Minibinder design against a Gcp-like domain-containing protein

The target is a Gcp-like domain-containing protein from Candidatus Pelagibacterales, possibly a single domain of it. Its site is mostly helical and mixes hydrophobic surface with polar and charged side chains.

Target sequence: MIKNFLIINFTGNDDVIGLRYKNKFFKKHFHNKHQNNNDKLVISILELFKKNNIIVDKNFAILVNMGPGSFSSIRASFSVAKGIKISIGANIYGYKKNQLSVFNLENIEKLINKKKLENKLIKPIYLS

Starting binder, 63 residues: MIDLEKFLEKLAEVFRNAGSDEDQAEKIYDFFKALAEEADDEQREEFEDFLEELKEDIEEHLR

In silico complex, binder last:
């Protein structure tokens, strides 16, 4: 059961990340209309990890919105997620934009419990 | 592998310096390739798998 996670909902529109760690949930919204926030995504994740003294291991999950979304945003989110997974052994899961309507802890927990997350291979979905 | 903080700082720099989608994808590829060269055998295999995925993605979706 996934209890500690980083969720990256970064598709180029209405972008937000969330961190749940030891029963606390934090989120950061990006003001990304007409702006490239790829570097800010990465720095915000670093800041959340440092603020919470995160110990990321095999019991920590990374949930990634696979799209639809812009190539730039989806690829940035995949790259940071893959790098974290490889560095420290976290588990990575993908979900589609339509599987999470309102970005809050309740809906994210429902997403996790429905077992519709892609565990094997994240396949990006780009806007045409 | 490099520690997580250093990885994230360097990745942020890659994104900050990228111009186009193609430029970003190429810079990400080069960054992860350099990480793979420094990695232990297990991490290197995972990086190489991601590099293959990224290369196919670039060829399929960027011109």

Binder helix 1 lies against target V42, L46, V80 and I84. Helix 2 meets target F71, S72 and S79, and helix 3 runs from target I86 past K82 and R75 to Y126. All structures and outcomes here are computed predictions, untested by experiment. Each design is made from, and compared with, the best one so far, called the baseline.

Design 1. Changes K10Q and R16K: predicted affinity is flat. Binder position 10 has no steady target contact with either side chain, and lysine at 16 rests against target D39 as arginine did. Keeping a positive charge beside that aspartate probably makes the swap neutral. The starting binder remains the baseline.

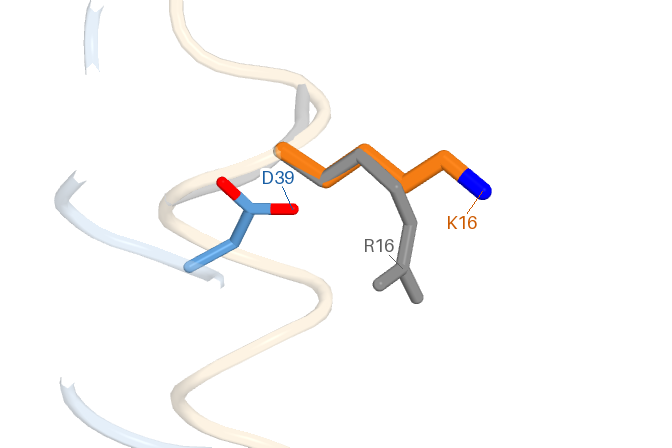
R16K beside target D39, with the old side chain gray, the new one orange and the target residue blue. Each close-up shows one of several predicted models, with close polar atoms joined by dashes; a bond that most other predictions lack is treated as absent in the text.

Design 2. For L8Y, F47M and D57W, the predicted consequence is a large loss of binding. Tyrosine 8 reaches more of the target and hydrogen-bonds to its V80 backbone, but binder E5 and L11 lose packing, which suggests crowding. Tryptophan 57 gives up the salt bridge to target R75 and the hydrogen bond to Y126. Methionine 47 still meets target I86. The changes are dropped.

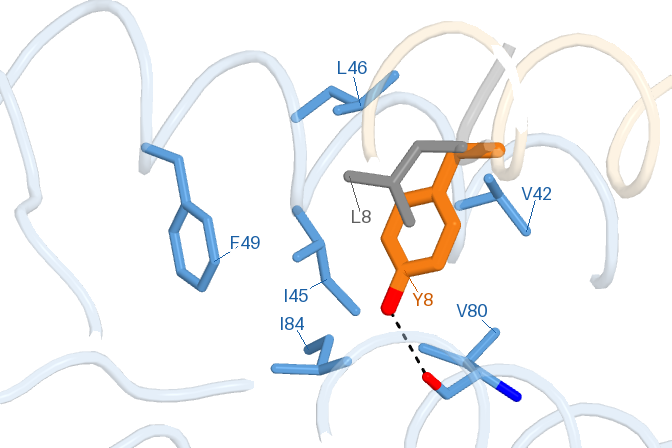
L8Y among target V42, I45, L46, F49, V80 and I84.

Design 3. The F50V, E53Q variant is expected to bind on par with the baseline. Valine keeps contact with target K82 but not S79, and glutamine loses the salt bridge to K82. Those contacts appear dispensable in this setting. The baseline stays.

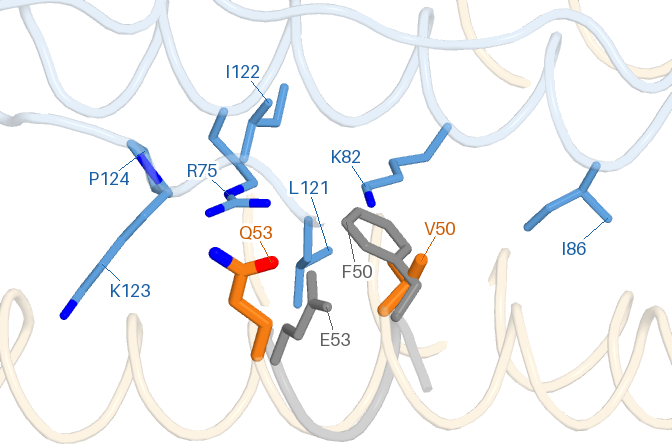
F50V and E53Q near target R75, K82, I86 and L121 through P124.

Design 4. With L8A and F47K in place, modelled binding is weaker. Leucine 8 touched target V42, L46 and I84, whereas alanine reaches only L46. Lysine 47 keeps the contact with target I86 but brings a charge to a hydrophobic partner. Either could account for the loss, and neither is kept.

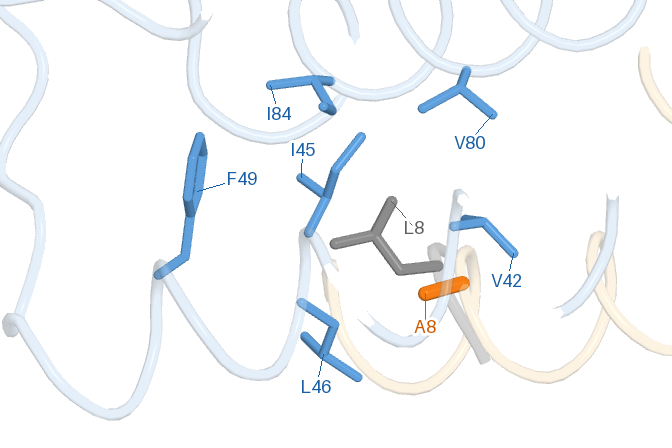
L8A with target V42, I45, L46, F49, V80 and I84.

Design 5. Status of A12L and L62F: predicted affinity improves. Leucine 12 retains alanine's contacts with target V42 and I43 and extends to D39. Phenylalanine 62 takes over leucine's contact with target F71, pairing two aromatic rings. Fuller coverage of either surface may help, though the effects are not separated. Both changes enter the baseline.

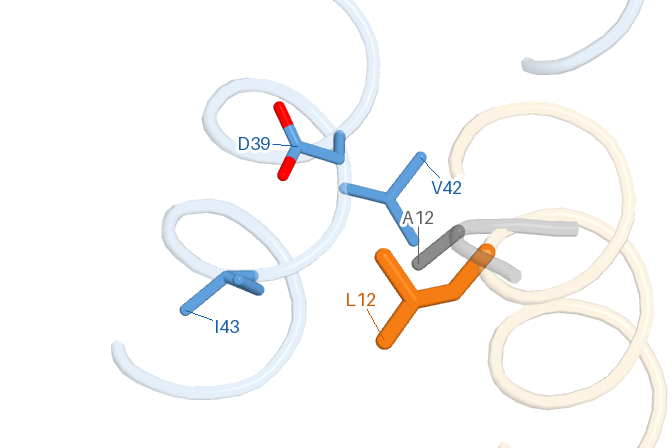
A12L against target D39, V42 and I43.

Design 6. If Q43V, E53M and L54W are tested together, they should come out far behind the baseline. Valine cannot make glutamine's hydrogen bond to the target I86 backbone and hardly reaches that residue. Position 53, already only grazing the target in this baseline, stays peripheral. Tryptophan 54 remains on target R75 and adds a backbone hydrogen bond, but may fit less well than leucine. All are discarded.

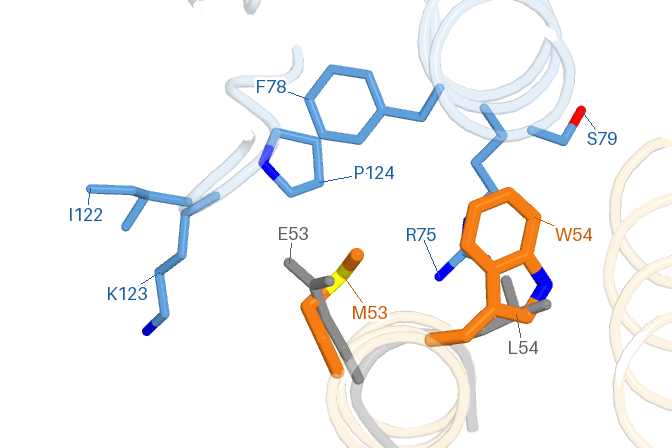
E53M and L54W near target R75, F78, S79, I122 and P124.

Design 7. Changes E46D and E53Y: predicted affinity is down. The shorter aspartate keeps the salt bridge to target K85 and adds one to K82, but leaves I86. Tyrosine 53 settles against target F78 and P124, while binder I28 shifts from target S79 to R75. The new contacts apparently do not repay the rearrangement, and the baseline holds.

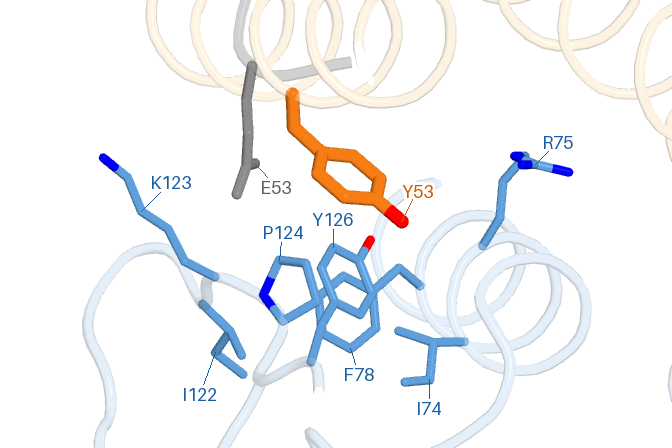
E53Y near target R75, F78, I122, P124 and Y126.

Design 8. For Q24M and A25I, the computed effect on complex formation is a loss. Methionine touches target S72 but gives up glutamine's hydrogen bonds to target N38 and the S72 backbone. Isoleucine 25 keeps target F71 and adds R75. The lost bonds may go uncompensated here, or position 25 may have little room. Neither change is adopted.

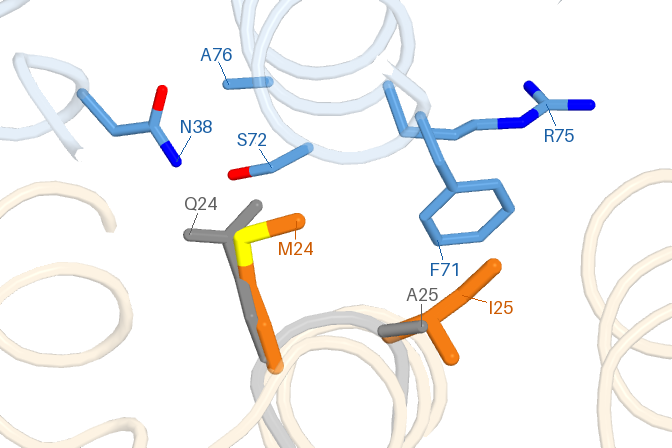
Q24M and A25I with target N38, F71, S72, R75 and A76.

Design 9. The M1W, A25V variant is expected to bind more weakly than the baseline. Tryptophan gives the previously unengaged first residue a contact with target S87, and valine meets target F71 as alanine did. The contacts do not explain the decline, although designs 8 and 9 both enlarge position 25. The baseline is unchanged.

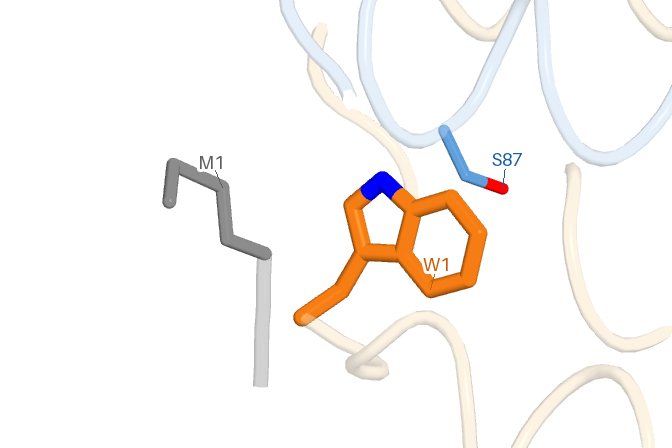
M1W beside target S87, with the old binder laid onto the new pose.

Design 10. With L11Y, L54Y and F62I in place, predicted binding is much weaker. Tyrosine 11 adds a contact with target V42 and a hydrogen bond to S79, but binder I28 loses S79, possibly displaced by the ring. Tyrosine 54 stays on target R75. Isoleucine 62 abandons target F71, removing hydrophobic packing at the binder's end. None is carried forward.

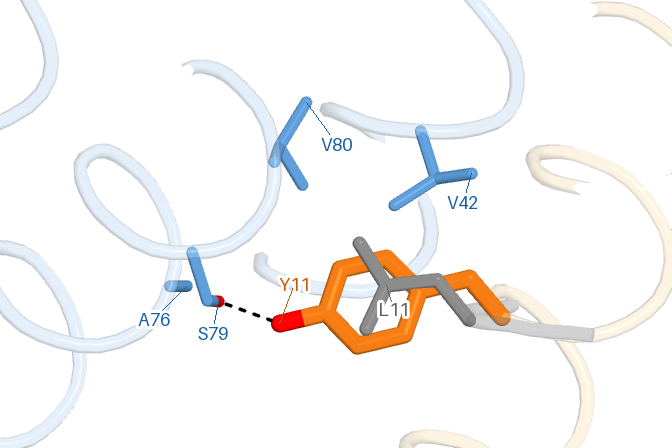
L11Y among target V42, A76, S79 and V80.

Design 11. Status of F15Y, E53Q and D57T: modelled affinity is diminished. Tyrosine 15 and glutamine 53 gain hydrogen bonds to the target backbone at A76 and I122, respectively. Threonine 57 still touches target R75 and Y126 but loses aspartate's salt bridge and hydrogen bond to them. That loss, or the cost of burying a hydroxyl at 15, may outweigh the gains. The changes are dropped.

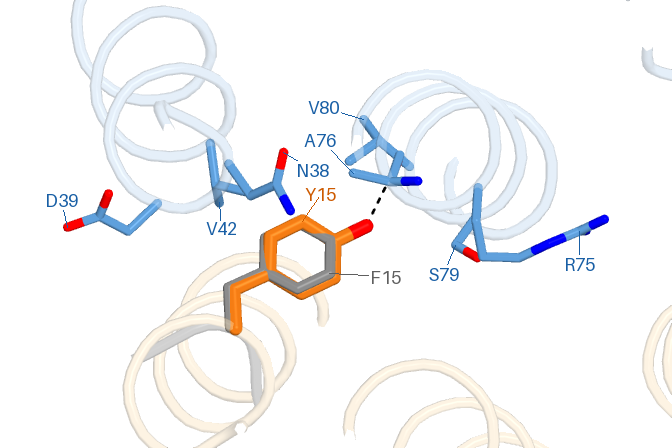
F15Y with target N38, D39, V42, A76 and V80.

Design 12. If L12P and L51A are tested, they should come out level with the baseline. Proline touches target D39, V42 and I43 just as leucine did, and position 51 has no steady target contact either way. Proline usually strains a helix, so the preserved packing may be what makes it tolerable here. The baseline keeps both leucines.

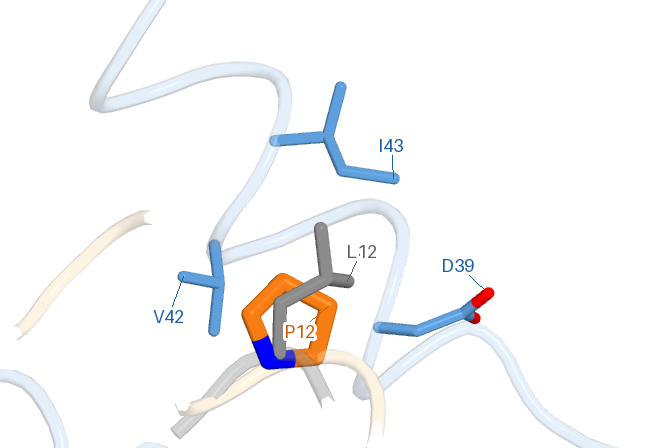
L12P against target D39, V42 and I43.

Design 13. Changes L11K and I28Q: predicted affinity is sharply down. Lysine hydrogen-bonds to target S79 but loses leucine's packing against S79 and V80. Glutamine 28 only brushes target S79, where isoleucine sat against it. Polar side chains seem poor substitutes for hydrophobic ones in the middle of this interface. Both are discarded.

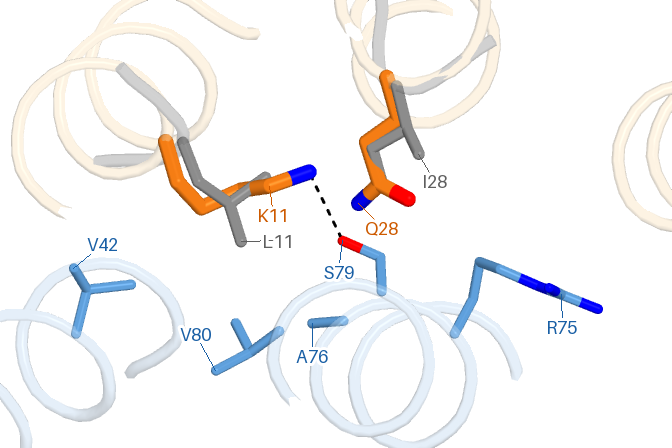
L11K and I28Q near target V42, R75, A76, S79 and V80.

Design 14. For I28L and Q43L, the predicted consequence is a large loss of binding. Leucine 28 preserves the contact with target S79. Leucine 43 still touches target I86 but cannot hydrogen-bond to its backbone. Design 6 loses the same bond, making it a plausible cause, though not an isolated one. The baseline stands.

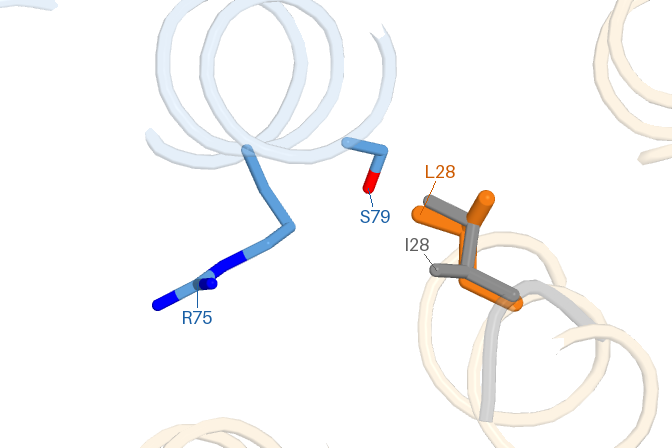
I28L beside target R75 and S79.

Design 15. The F7A, F50Y variant is expected to show weaker binding. Alanine removes the ring that covered target G83 and I84. Tyrosine 50 keeps target K82 and trades packing against F78 and S79 for hydrogen bonds to R75 and S79. Binder Q43 and E46 also lose packing against target I86. Reduced hydrophobic coverage is a likely cost, and the pair is dropped.

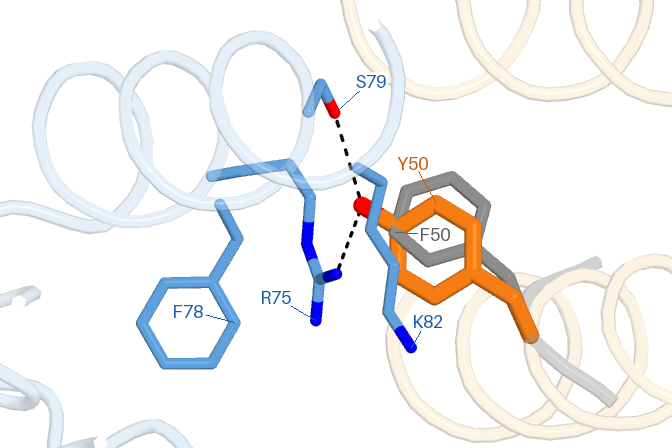
F50Y with target R75, F78, S79 and K82.

Design 16. With F32D and L54I in place, computed binding is far weaker. Aspartate hydrogen-bonds to target S79, but the ring that lay across S79 and G83 is gone, probably leaving a charge poorly solvated. Isoleucine 54 keeps target R75. Elsewhere, binder I28 loses target S79 and binder Q43 loses its bond to the target backbone. Neither change is kept.

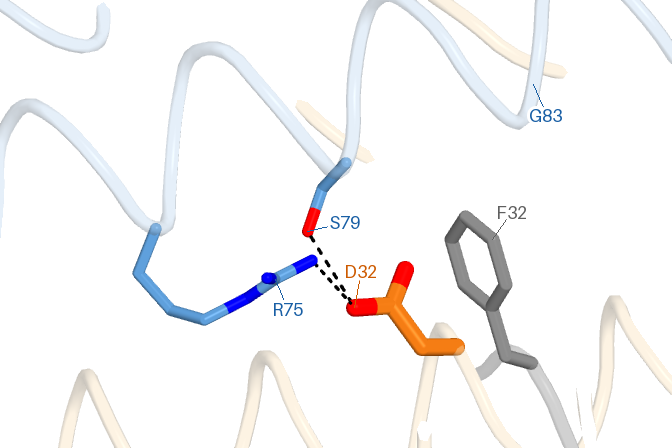
F32D near target R75, S79 and G83.

Design 17. Status of I28L and F50Y: predicted affinity is retained. Leucine 28 now only skims target S79, while tyrosine 50 leaves target F78 and hydrogen-bonds to R75 and S79, perhaps compensating. This casts more suspicion on Q43L and F7A, the partners of these changes in designs 14 and 15. The baseline stays.

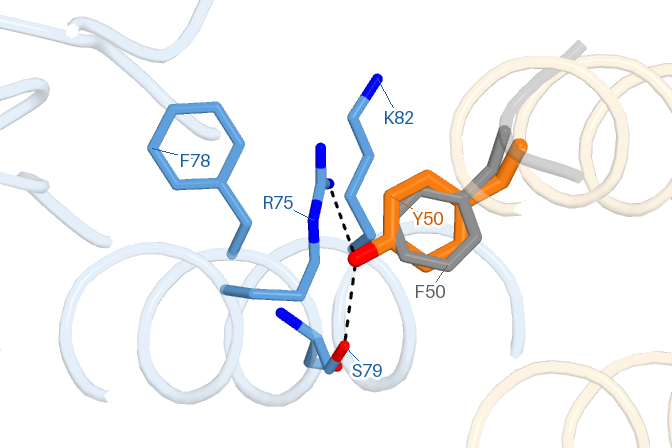
F50Y among target R75, F78, S79 and K82.

Design 18. If Q24M, F50Y and I58S are tested together, they should come out ahead of the baseline. Methionine again forfeits glutamine's hydrogen bonds, but here lies against target R75 and A76 as well as S72. Serine 58 hydrogen-bonds to target R75, where isoleucine had no steady contact. Tyrosine 50 retains only target K82. Better enclosure of R75 may explain the gain, though no single change can be credited. All three are kept.

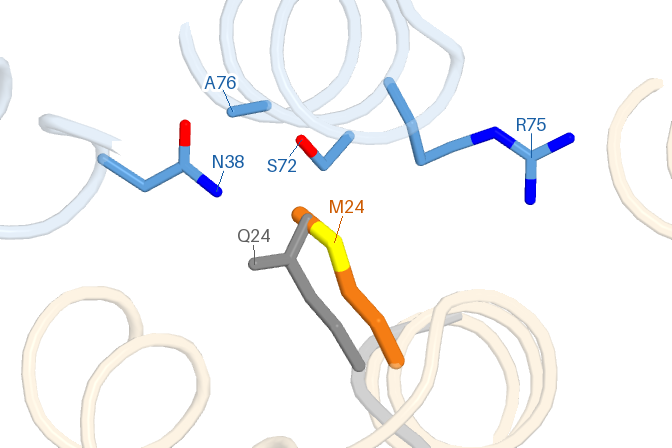
Q24M with target N38, S72, R75 and A76.

Design 18 is the best overall. It carries A12L, Q24M, F50Y, I58S and L62F, has a confidently modelled interface, and is predicted to bind far better than the starting binder.

Final sequence: MIDLEKFLEKLLEVFRNAGSDEDMAEKIYDFFKALAEEADDEQREEFEDYLEELKEDSEEHFR

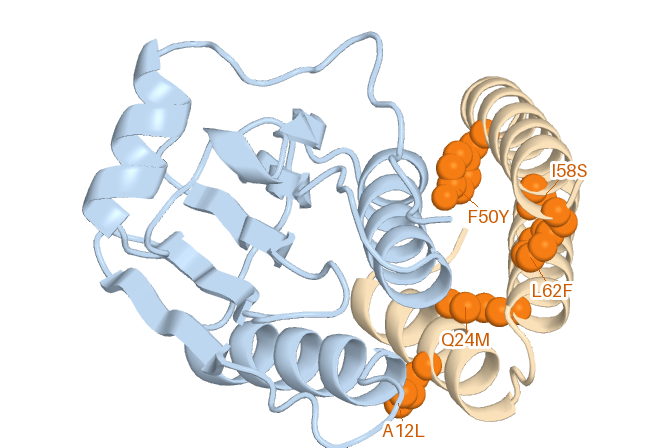
The final complex, with the target pale blue, the binder pale orange and side chains that differ from the start as orange spheres.

The predictions favor a hydrophobic center on the binder: F7, L8, L11 and F15 over target V42, L46, V80 and I84, with I28 and F32 over target S79 and G83. Leucine at binder 12 and phenylalanine at 62, facing target I43 and F71 respectively, are favored as a pair. Around target R75, the favored combination includes methionine at 24 for packing and serine at 58 for a hydrogen bond, alongside tyrosine at 50. At the other end of the site, glutamine at binder 43 appears valuable for its hydrogen bond to the target I86 backbone. Binder positions 10, 16, 51 and 53 each tolerate at least one substitution.

The predictions disfavor designs that put charge at binder 11 or 32, shrink F7, make L8 much larger or smaller, enlarge A25, make Q43 hydrophobic, or replace L54 or D57. These changes all come with others, so each warning is an inference. Across the designs, a new hydrogen bond seldom appears to make up for lost hydrophobic packing in the center of the site.